Tuning a nanobody against a winged helix-turn-helix protein

The target is a winged helix-turn-helix domain-containing protein from Burkholderiaceae.

Target sequence: MTQTQVLLKHLRKAGSITQREALLDHGVQSLTRRITELRDAGFNIHSSMRAHPVTGQRYCRYILGTPEKL

Starting nanobody, numbered sequentially rather than by an antibody scheme: EVQLVESGGGLVQTGGSLRLSCTASGSTSRVGGMGWYRQVPGTQYELVAGIASSGTAVYEDSVKGRFTISRDNAKNTLYLQMNSLKPEDTGMYYCAGRDSYGRLLSWGQGTQVTVSS

Predicted structure:
């Protein structure tokens, strides 16, 4: 199973993912590249910029949206 | 303009195989990723399988291991090899192409796949 397919499975189950989750749960180091591949292949994925409530560190949460209508 | 034409659909028994084709014409250099969608009447379209411009393929869980998406860039043709077909795979199958920004460029008129039990 490719890294991109693993991340799609995660997104379908959990609805969203961050780079930390991709690394810790799946060993995926380049989440942004995988997200670009998913978007290019036709998946509707939104970027949501967040800040950690304790550290203030900014991160992106990627959210799987509804399928694009034809 | 990019035109997409699907072919290869038909009626097949459960457990059978079909190979769908989608030939792109026109401004094909604009096409990045491509994918196959299907619709059972009265339901939403679902992406069955997609292939990124990088060549990376992704599949819906229900078809993974049974369907294979592939692309021949020299012929501007996208394929979907469908094996171990089930009645649940019945639907209208559409080919769609996207630009390098992921925007939908075009889709075909569809090809019907019917899997009898």
């Amino acid at each position: 199973m490719t890294q991109t397919q693993v991340l799609l499975k995660h997104l379908r189950k959990a609805g969203s993912i961050t780079q930390r989750e991709a690394l810790l749960d799946h060993g995926v180091q380049s989440l942004t590249r995988r997200i670009t591949e998913l978007r290019d292949a036709g998946f509707n994925i939104h970027s949501s910029m967040r800040a950690h409530p304790v550290t203030g560190q900014r991160y992106c949460r990627y959210i799987l949206g509804t399928p694009e209508k034809l | 303009e990019v035109q997409l034409v699907e072919s290869g659909g038909g009626l097949v028994q459960t457990g059978g195989s079909l190979r769908l084709s989608c030939t792109a014409s026109g401004s094909t250099s604009r096409v990045g990723g491509m994918g196959w969608y299907r619709q059972v009447p009265g339901t939403q379209y679902e992406l069955v399988a997609g292939i990124a411009s990088s060549g990376t393929a992704v599949y819906e869980d229900s078809v993974k291991g049974r369907f294979t998406i592939s692309r021949d860039n020299a012929k501007n043709t996208l394929y979907l090899q469908m094996n171990s077909l089930k009645p649940e795979d019945t639907g209208m199958y559409y080919c769609a192409g996207r630009d390098s920004y992921g925007r939908l460029l075009s889709w075909g008129q569809g090809t019907q796949v019917t899997v009898s039990s």

Every structure and outcome here comes from comparing computer predictions, and none is measured.

The first mutant makes the replacements G50S and I51P in the binder's CDR2 and L104Y in CDR3. The template, meaning the best design so far, is the starting nanobody, whose position on the target is too uncertain to assign contacts. True or false: this mutant would boost predicted affinity.

Prediction: False; affinity goes down. The mutant cannot be placed reliably either, so contacts offer no explanation.

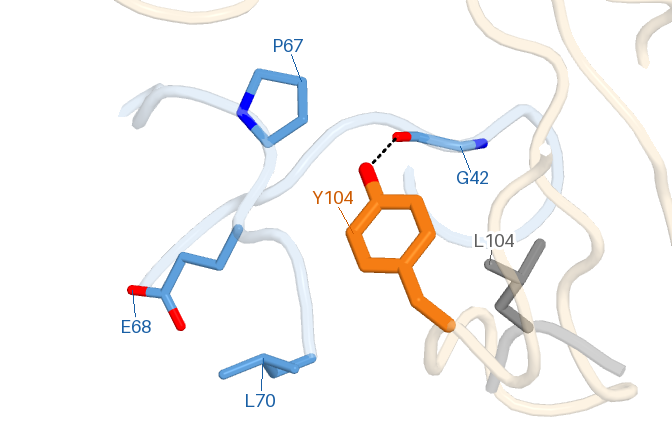
L104Y near target Gly42, Pro67, Glu68 and Leu70, with the old side chain gray, the new one orange and the target's residues blue. Only one of the repeated predictions is pictured each time, with dashes for its possible hydrogen bonds; the text goes by what most predictions agree on, which may be fewer bonds.

Which direction does modelled binding move with G32N in CDR1 and S54N in CDR2, where neither old residue has known contacts?

Prediction: Upward. The binder now settles into a definite position, with Asn32 hydrogen bonding to target Asp40, and Asn54 bonding to and resting against target Glu37. Amides can donate hydrogen bonds to acidic side chains, which plausibly anchors the loops, though this mutant cannot divide the credit. Both replacements enter the template.

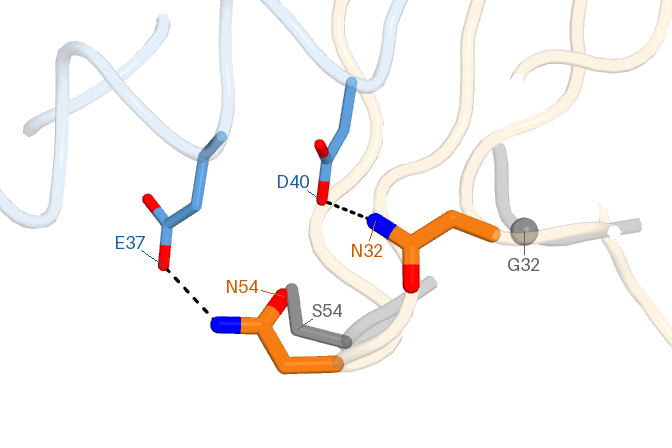
S54N and G32N with target Glu37 and Asp40.

N54R alters the asparagine that has just engaged target Glu37. True or false: compared with the template, it changes predicted binding very little.

Prediction: False; binding deteriorates, and the binder's placement becomes uncertain. A positive charge beside glutamate looks attractive, but arginine may be too long for a spot that a short polar side chain already reaches.

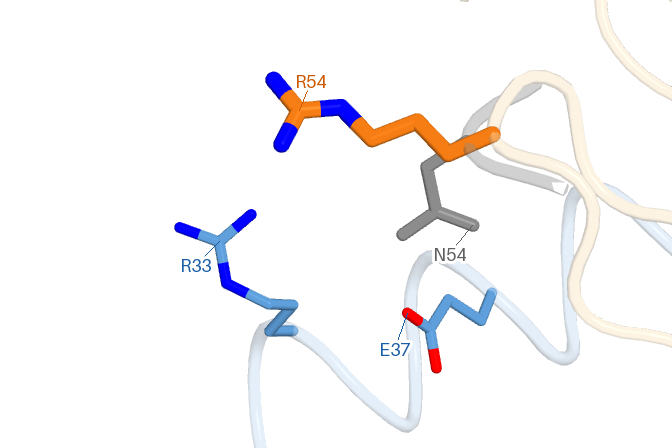
N54R near target Arg33 and Glu37.

The binder's Tyr59, in CDR2, makes a backbone hydrogen bond with target Gln5, and its Leu104 lies against target Leu70. If we swap in Y59H and L104E, does the modelled binder hold on any differently?

Prediction: Yes, it loses hold. No dependable arrangement emerges. Glutamate is a poor partner for leucine and may spoil a hydrophobic contact, but the histidine could also be responsible.

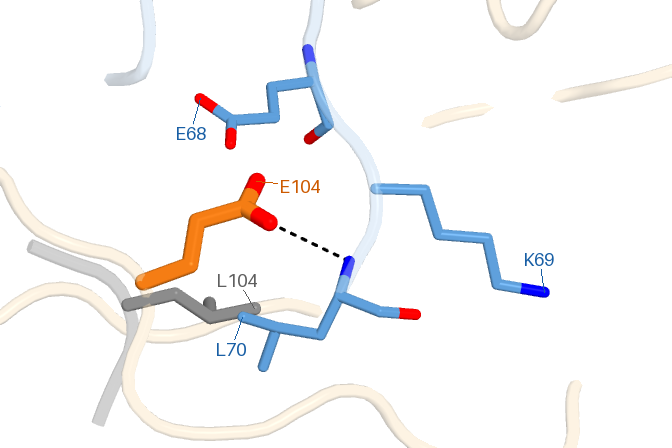
L104E near target Glu68, Lys69 and Leu70.

In CDR1, Asn32 bonds to target Asp40, while Met34 only grazes Asp40 and Ala41. Do N32I and M34N together cost us any predicted binding?

Prediction: Yes, binding is lost, along with a clear docking position. Isoleucine's side chain cannot donate a hydrogen bond, which is one likely cause; making position 34 polar may be another.

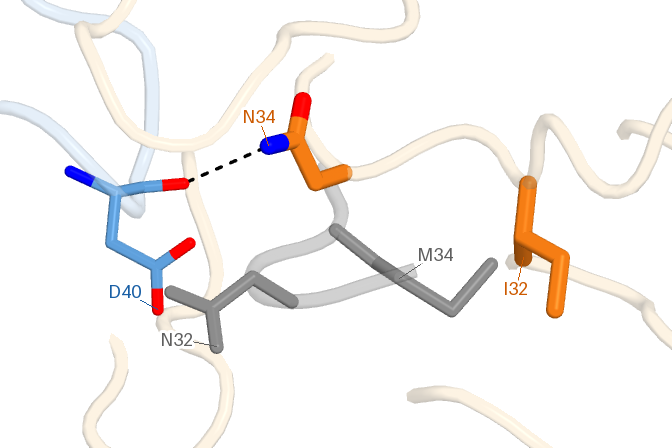
M34N and N32I near target Asp40.

G33P and G50S replace binder glycines that brush target Asp40 and Ala41, respectively. True or false: the pair would raise computed affinity.

Prediction: False; affinity drops sharply. The complex is no longer well defined. Glycine permits close approach and unusual backbone angles, so either a rigid proline or an added serine side chain might disturb the fit.

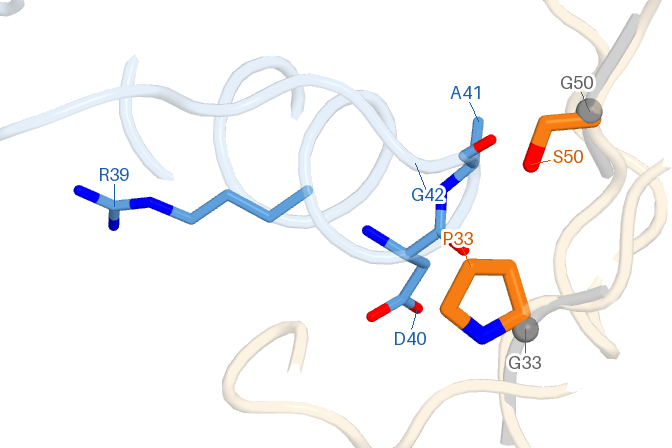
G33P and G50S laid onto the template's pose, near target Arg39, Asp40, Ala41 and Gly42.

The binder's Gly33 and Met34 skim the target around Asp40, while Thr56 in CDR2 sits against target Thr4 and Glu37 and hydrogen bonds to the latter. Which way does predicted binding move with G33W, M34E and T56I?

Prediction: Downward, by a long way, with no trustworthy placement. The mutant adds bulk, brings a negative charge near Asp40 and removes the hydroxyl facing Glu37. Any of these could do the damage.

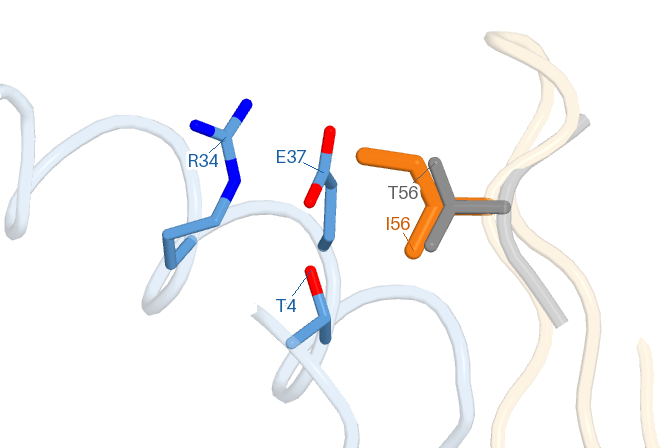
T56I laid onto the template's pose, near target Thr4, Arg34 and Glu37.

G50N and Y59R change the binder glycine beside target Ala41 and the tyrosine with the backbone bond to target Gln5. True or false: modelled binding changes very little.

Prediction: False; binding deteriorates badly. Where the binder sits is now unclear. Asparagine may crowd Ala41, or arginine may be a poor substitute for an aromatic ring.

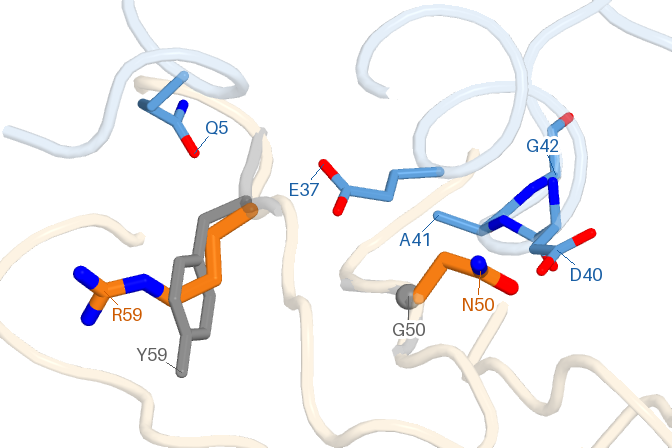
G50N and Y59R laid onto the template's pose, near target Gln5, Glu37, Asp40, Ala41 and Gly42.

G50A and Y59N put different side chains at those same positions, facing target Ala41 and Gln5. With these swapped in, is the binder expected to hold on any differently?

Prediction: Yes, it loses hold, though less severely than the previous mutant, and its placement is again doubtful. Alanine may crowd less than asparagine, but position 59 also loses its ring, so the causes stay entangled.

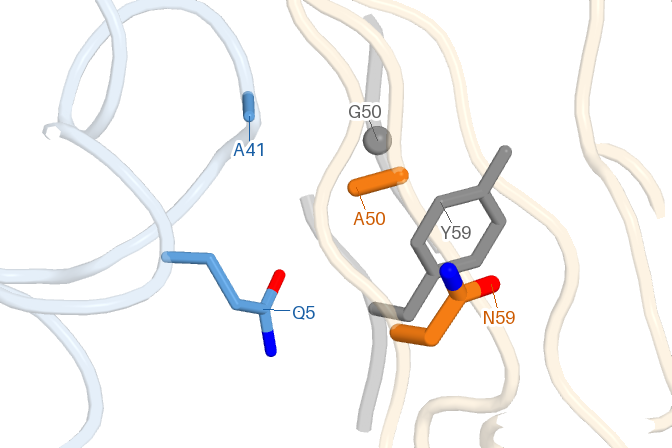
Y59N and G50A near target Gln5 and Ala41.

The binder's Ser53, in CDR2, hydrogen bonds to target Asp40, Asn54 bonds to target Glu37, and Leu104 meets target Leu70. Do S53T, N54D and L104S carry a cost in predicted binding?

Prediction: Yes, a large one, and the model cannot seat the binder with confidence. Aspartate probably repels Glu37, and serine offers Leu70 little hydrophobic surface. Threonine keeps a hydroxyl, but its own effect is hidden among the others.

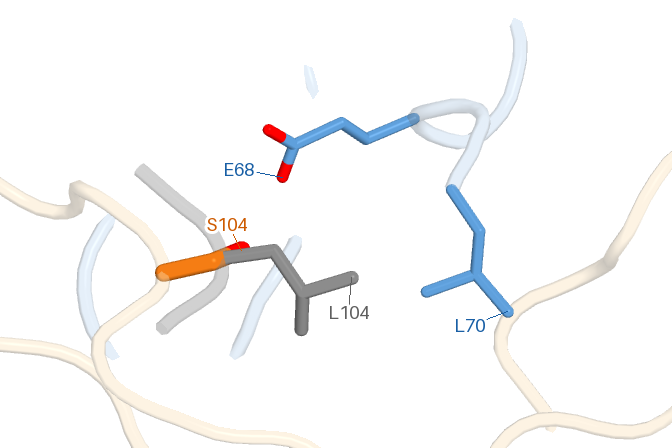
L104S near target Glu68 and Leu70.

M34I, N54S and Y59F alter the binder's light touch on target Asp40 and Ala41, its asparagine at Glu37, and its tyrosine at Gln5. True or false: this combination would boost modelled affinity.

Prediction: True, affinity goes up. Ile34 still grazes the same residues, Ser54 keeps the hydrogen bond to Glu37 without the snug contact, and Phe59 keeps the backbone bond. The binder's Thr56 no longer rests against target Thr4. Nothing in these contacts explains the gain, but all three replacements join the template.

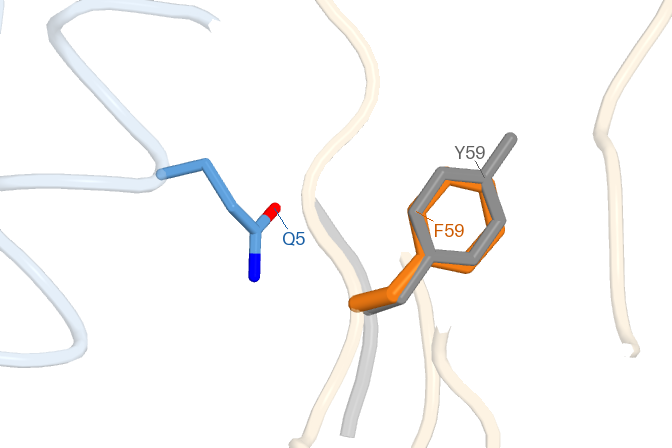
Y59F with target Gln5.

In CDR1, Gly33 and Gly35 lightly touch target Asp40 and Ala41, respectively. In CDR3, Arg98 lies against target Gly42 and forms a salt bridge with Glu68. Where does predicted binding go with G33N, G35D and R98L?

Prediction: Steeply downward, leaving the docking uncertain. Leucine cannot keep the salt bridge, and both glycines gain side chains where room may be scarce. Their separate shares are unknown.

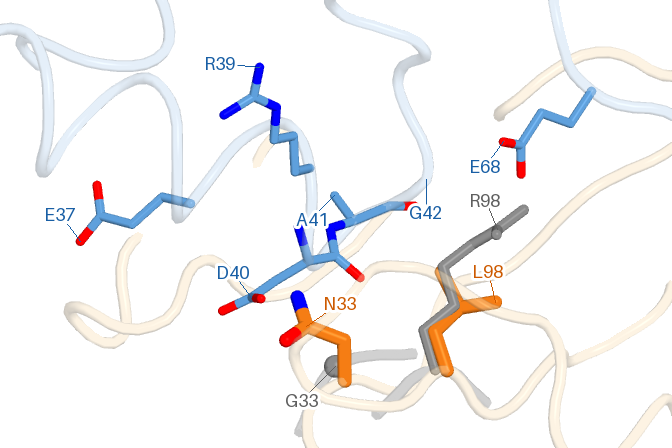
R98L and G33N laid onto the template's pose, near target Glu37, Arg39, Asp40, Ala41, Gly42 and Glu68.

F59Y returns a hydroxyl to the binder residue that makes the backbone bond with target Gln5. True or false: this alone changes computed binding very little.

Prediction: False; binding deteriorates. The backbone bond survives, and binder Thr56 even regains its contact with target Thr4, so the contacts do not account for the loss. Still, the comparison suggests that phenylalanine contributed to the earlier gain.

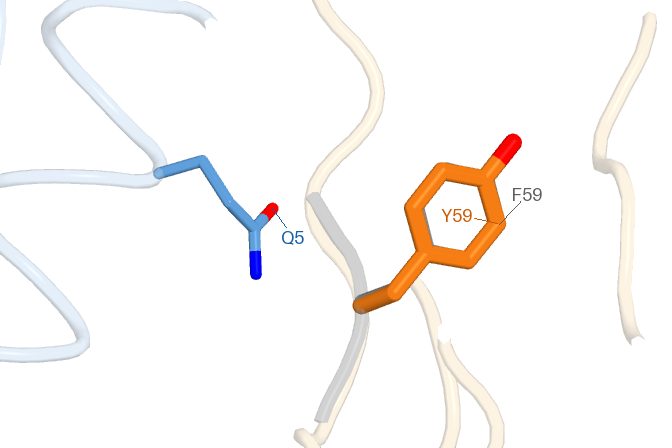
F59Y with target Gln5.

The binder's Ser54 hydrogen bonds to target Glu37. If we swap in S54N by itself, does the predicted hold differ?

Prediction: Not really; it is about the same. Asn54 keeps the bond and adds closer contact with Glu37, to no clear benefit. Either short, neutral donor appears to serve, hinting that G32N mattered more when it arrived alongside S54N. The template keeps serine.

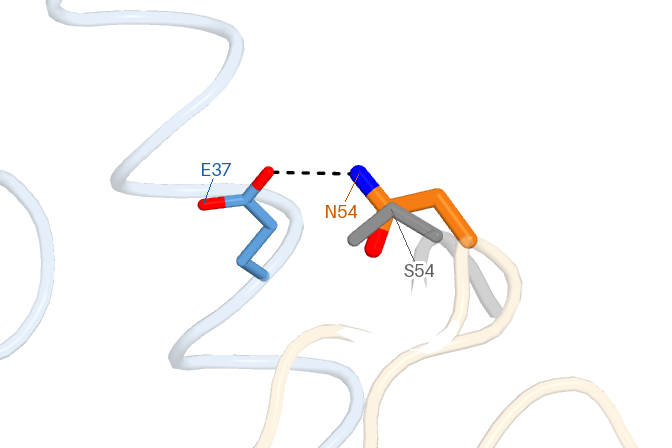
S54N with target Glu37.

Gly102 in CDR3 makes only glancing contact with target Glu68. Does G102Y cost us anything in modelled binding?

Prediction: No, it gains a great deal. Tyr102 lies against target Arg39 and Asp40, although binder Val58 loses its contact with target Ala41. The broad ring probably covers helix surface that glycine could not reach. The template takes on Tyr102.

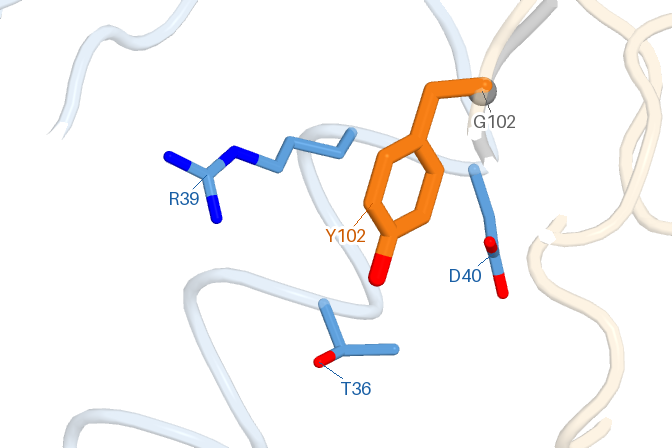
G102Y with target Thr36, Arg39 and Asp40.

I34M restores methionine where the binder's isoleucine just brushes target Asp40 and Ala41. True or false: it would increase predicted affinity.

Prediction: False; affinity goes down. Met34 touches the same residues just as lightly, and binder Val58 recovers its contact with Ala41, so the interface gives no obvious reason. Perhaps the branched isoleucine supports CDR1 better from within the nanobody.

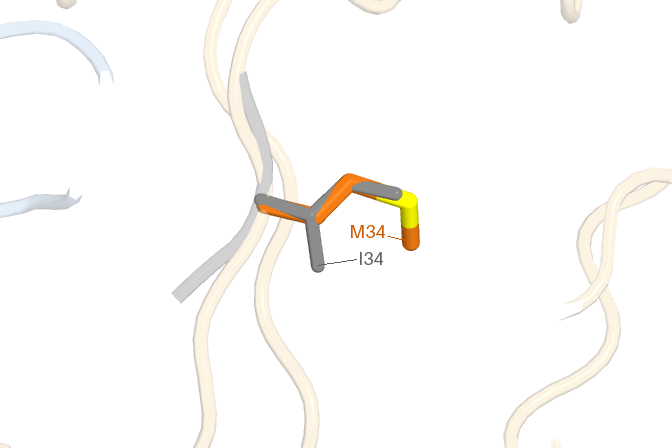
I34M, with no target residue close enough to be drawn.

In CDR2, Ala52 nestles against target Glu37 and Asp40, and Val58 against target Leu8, Leu38 and Phe43. Which direction does computed binding take with A52K and V58I?

Prediction: Far downward, and the binder has no settled position. Lysine complements the acids in charge but may not fit the space that alanine fills. Isoleucine could also overfill the hydrophobic patch, so neither takes sole blame.

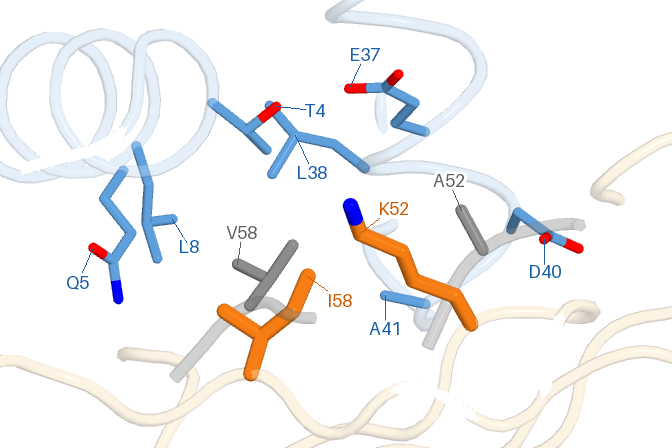
V58I and A52K near target Thr4, Gln5, Leu8, Glu37, Leu38, Asp40 and Ala41.

N32T exchanges the binder amide that bonds to target Asp40 for a hydroxyl. True or false: compared with the template, predicted binding changes very little.

Prediction: False; binding deteriorates greatly. Thr32 makes only faint contact with Asp40, and the hydrogen bond is gone. Threonine can donate such bonds, but it probably lacks the reach or geometry that asparagine has here.

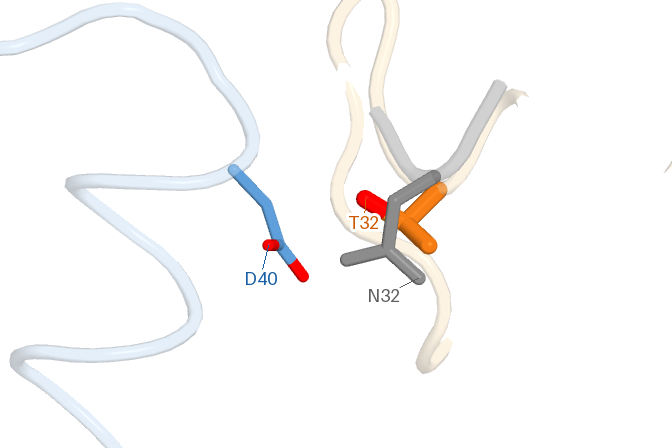
N32T with target Asp40.

The best design overall carries G32N, M34I, Y59F and G102Y, with position 54 back at its original serine. It is predicted to bind far better than the start, with moderate confidence in the interface.

Final sequence: EVQLVESGGGLVQTGGSLRLSCTASGSTSRVNGIGWYRQVPGTQYELVAGIASSGTAVFEDSVKGRFTISRDNAKNTLYLQMNSLKPEDTGMYYCAGRDSYYRLLSWGQGTQVTVSS

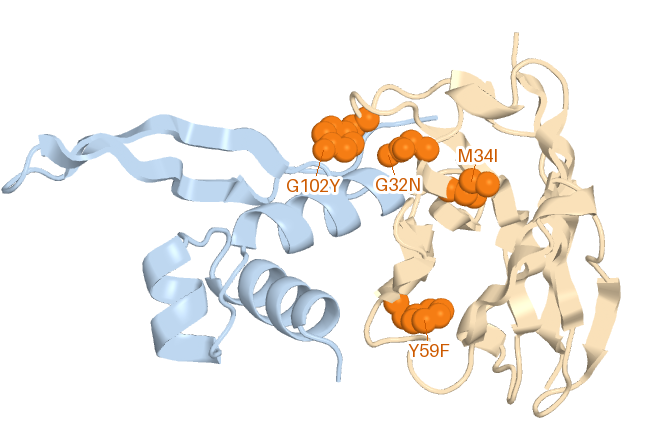
The whole final complex, with the target pale blue, the binder pale orange and the side chains that differ from the start as orange spheres.

The predictions favor a binder that meets the target's acidic helix face with short, neutral hydrogen-bond donors: Asn32 and Ser53 for Asp40, and Thr56 with serine or asparagine at 54 for Glu37. Small Ala52 fits against both acids, while the large ring of Tyr102 covers Arg39 and Asp40. Isoleucine at 34 and phenylalanine at 59 are preferred to the original residues, for reasons the contacts leave open.

Around this center, the model pairs hydrophobic surfaces. Binder Val58 meets target Leu8, Leu38 and Phe43, and framework Leu47 meets target Gly42 and Phe43. Target Leu70 is surrounded by the binder's Tyr37, Tyr45, Tyr94, Leu104 and Trp107. Salt bridges join binder Glu60 to target Arg12 and binder Arg98 to target Glu68. None of these binder residues is tested alone.

The predictions argue most directly against threonine at 32 and arginine at 54. More tentatively, since the evidence comes from combined replacements, they disfavor enlarging Gly33, Gly35, Gly50 or Ala52, putting acids beside the target's acids, making position 104 polar, and giving up Arg98 or the benzene ring at 59.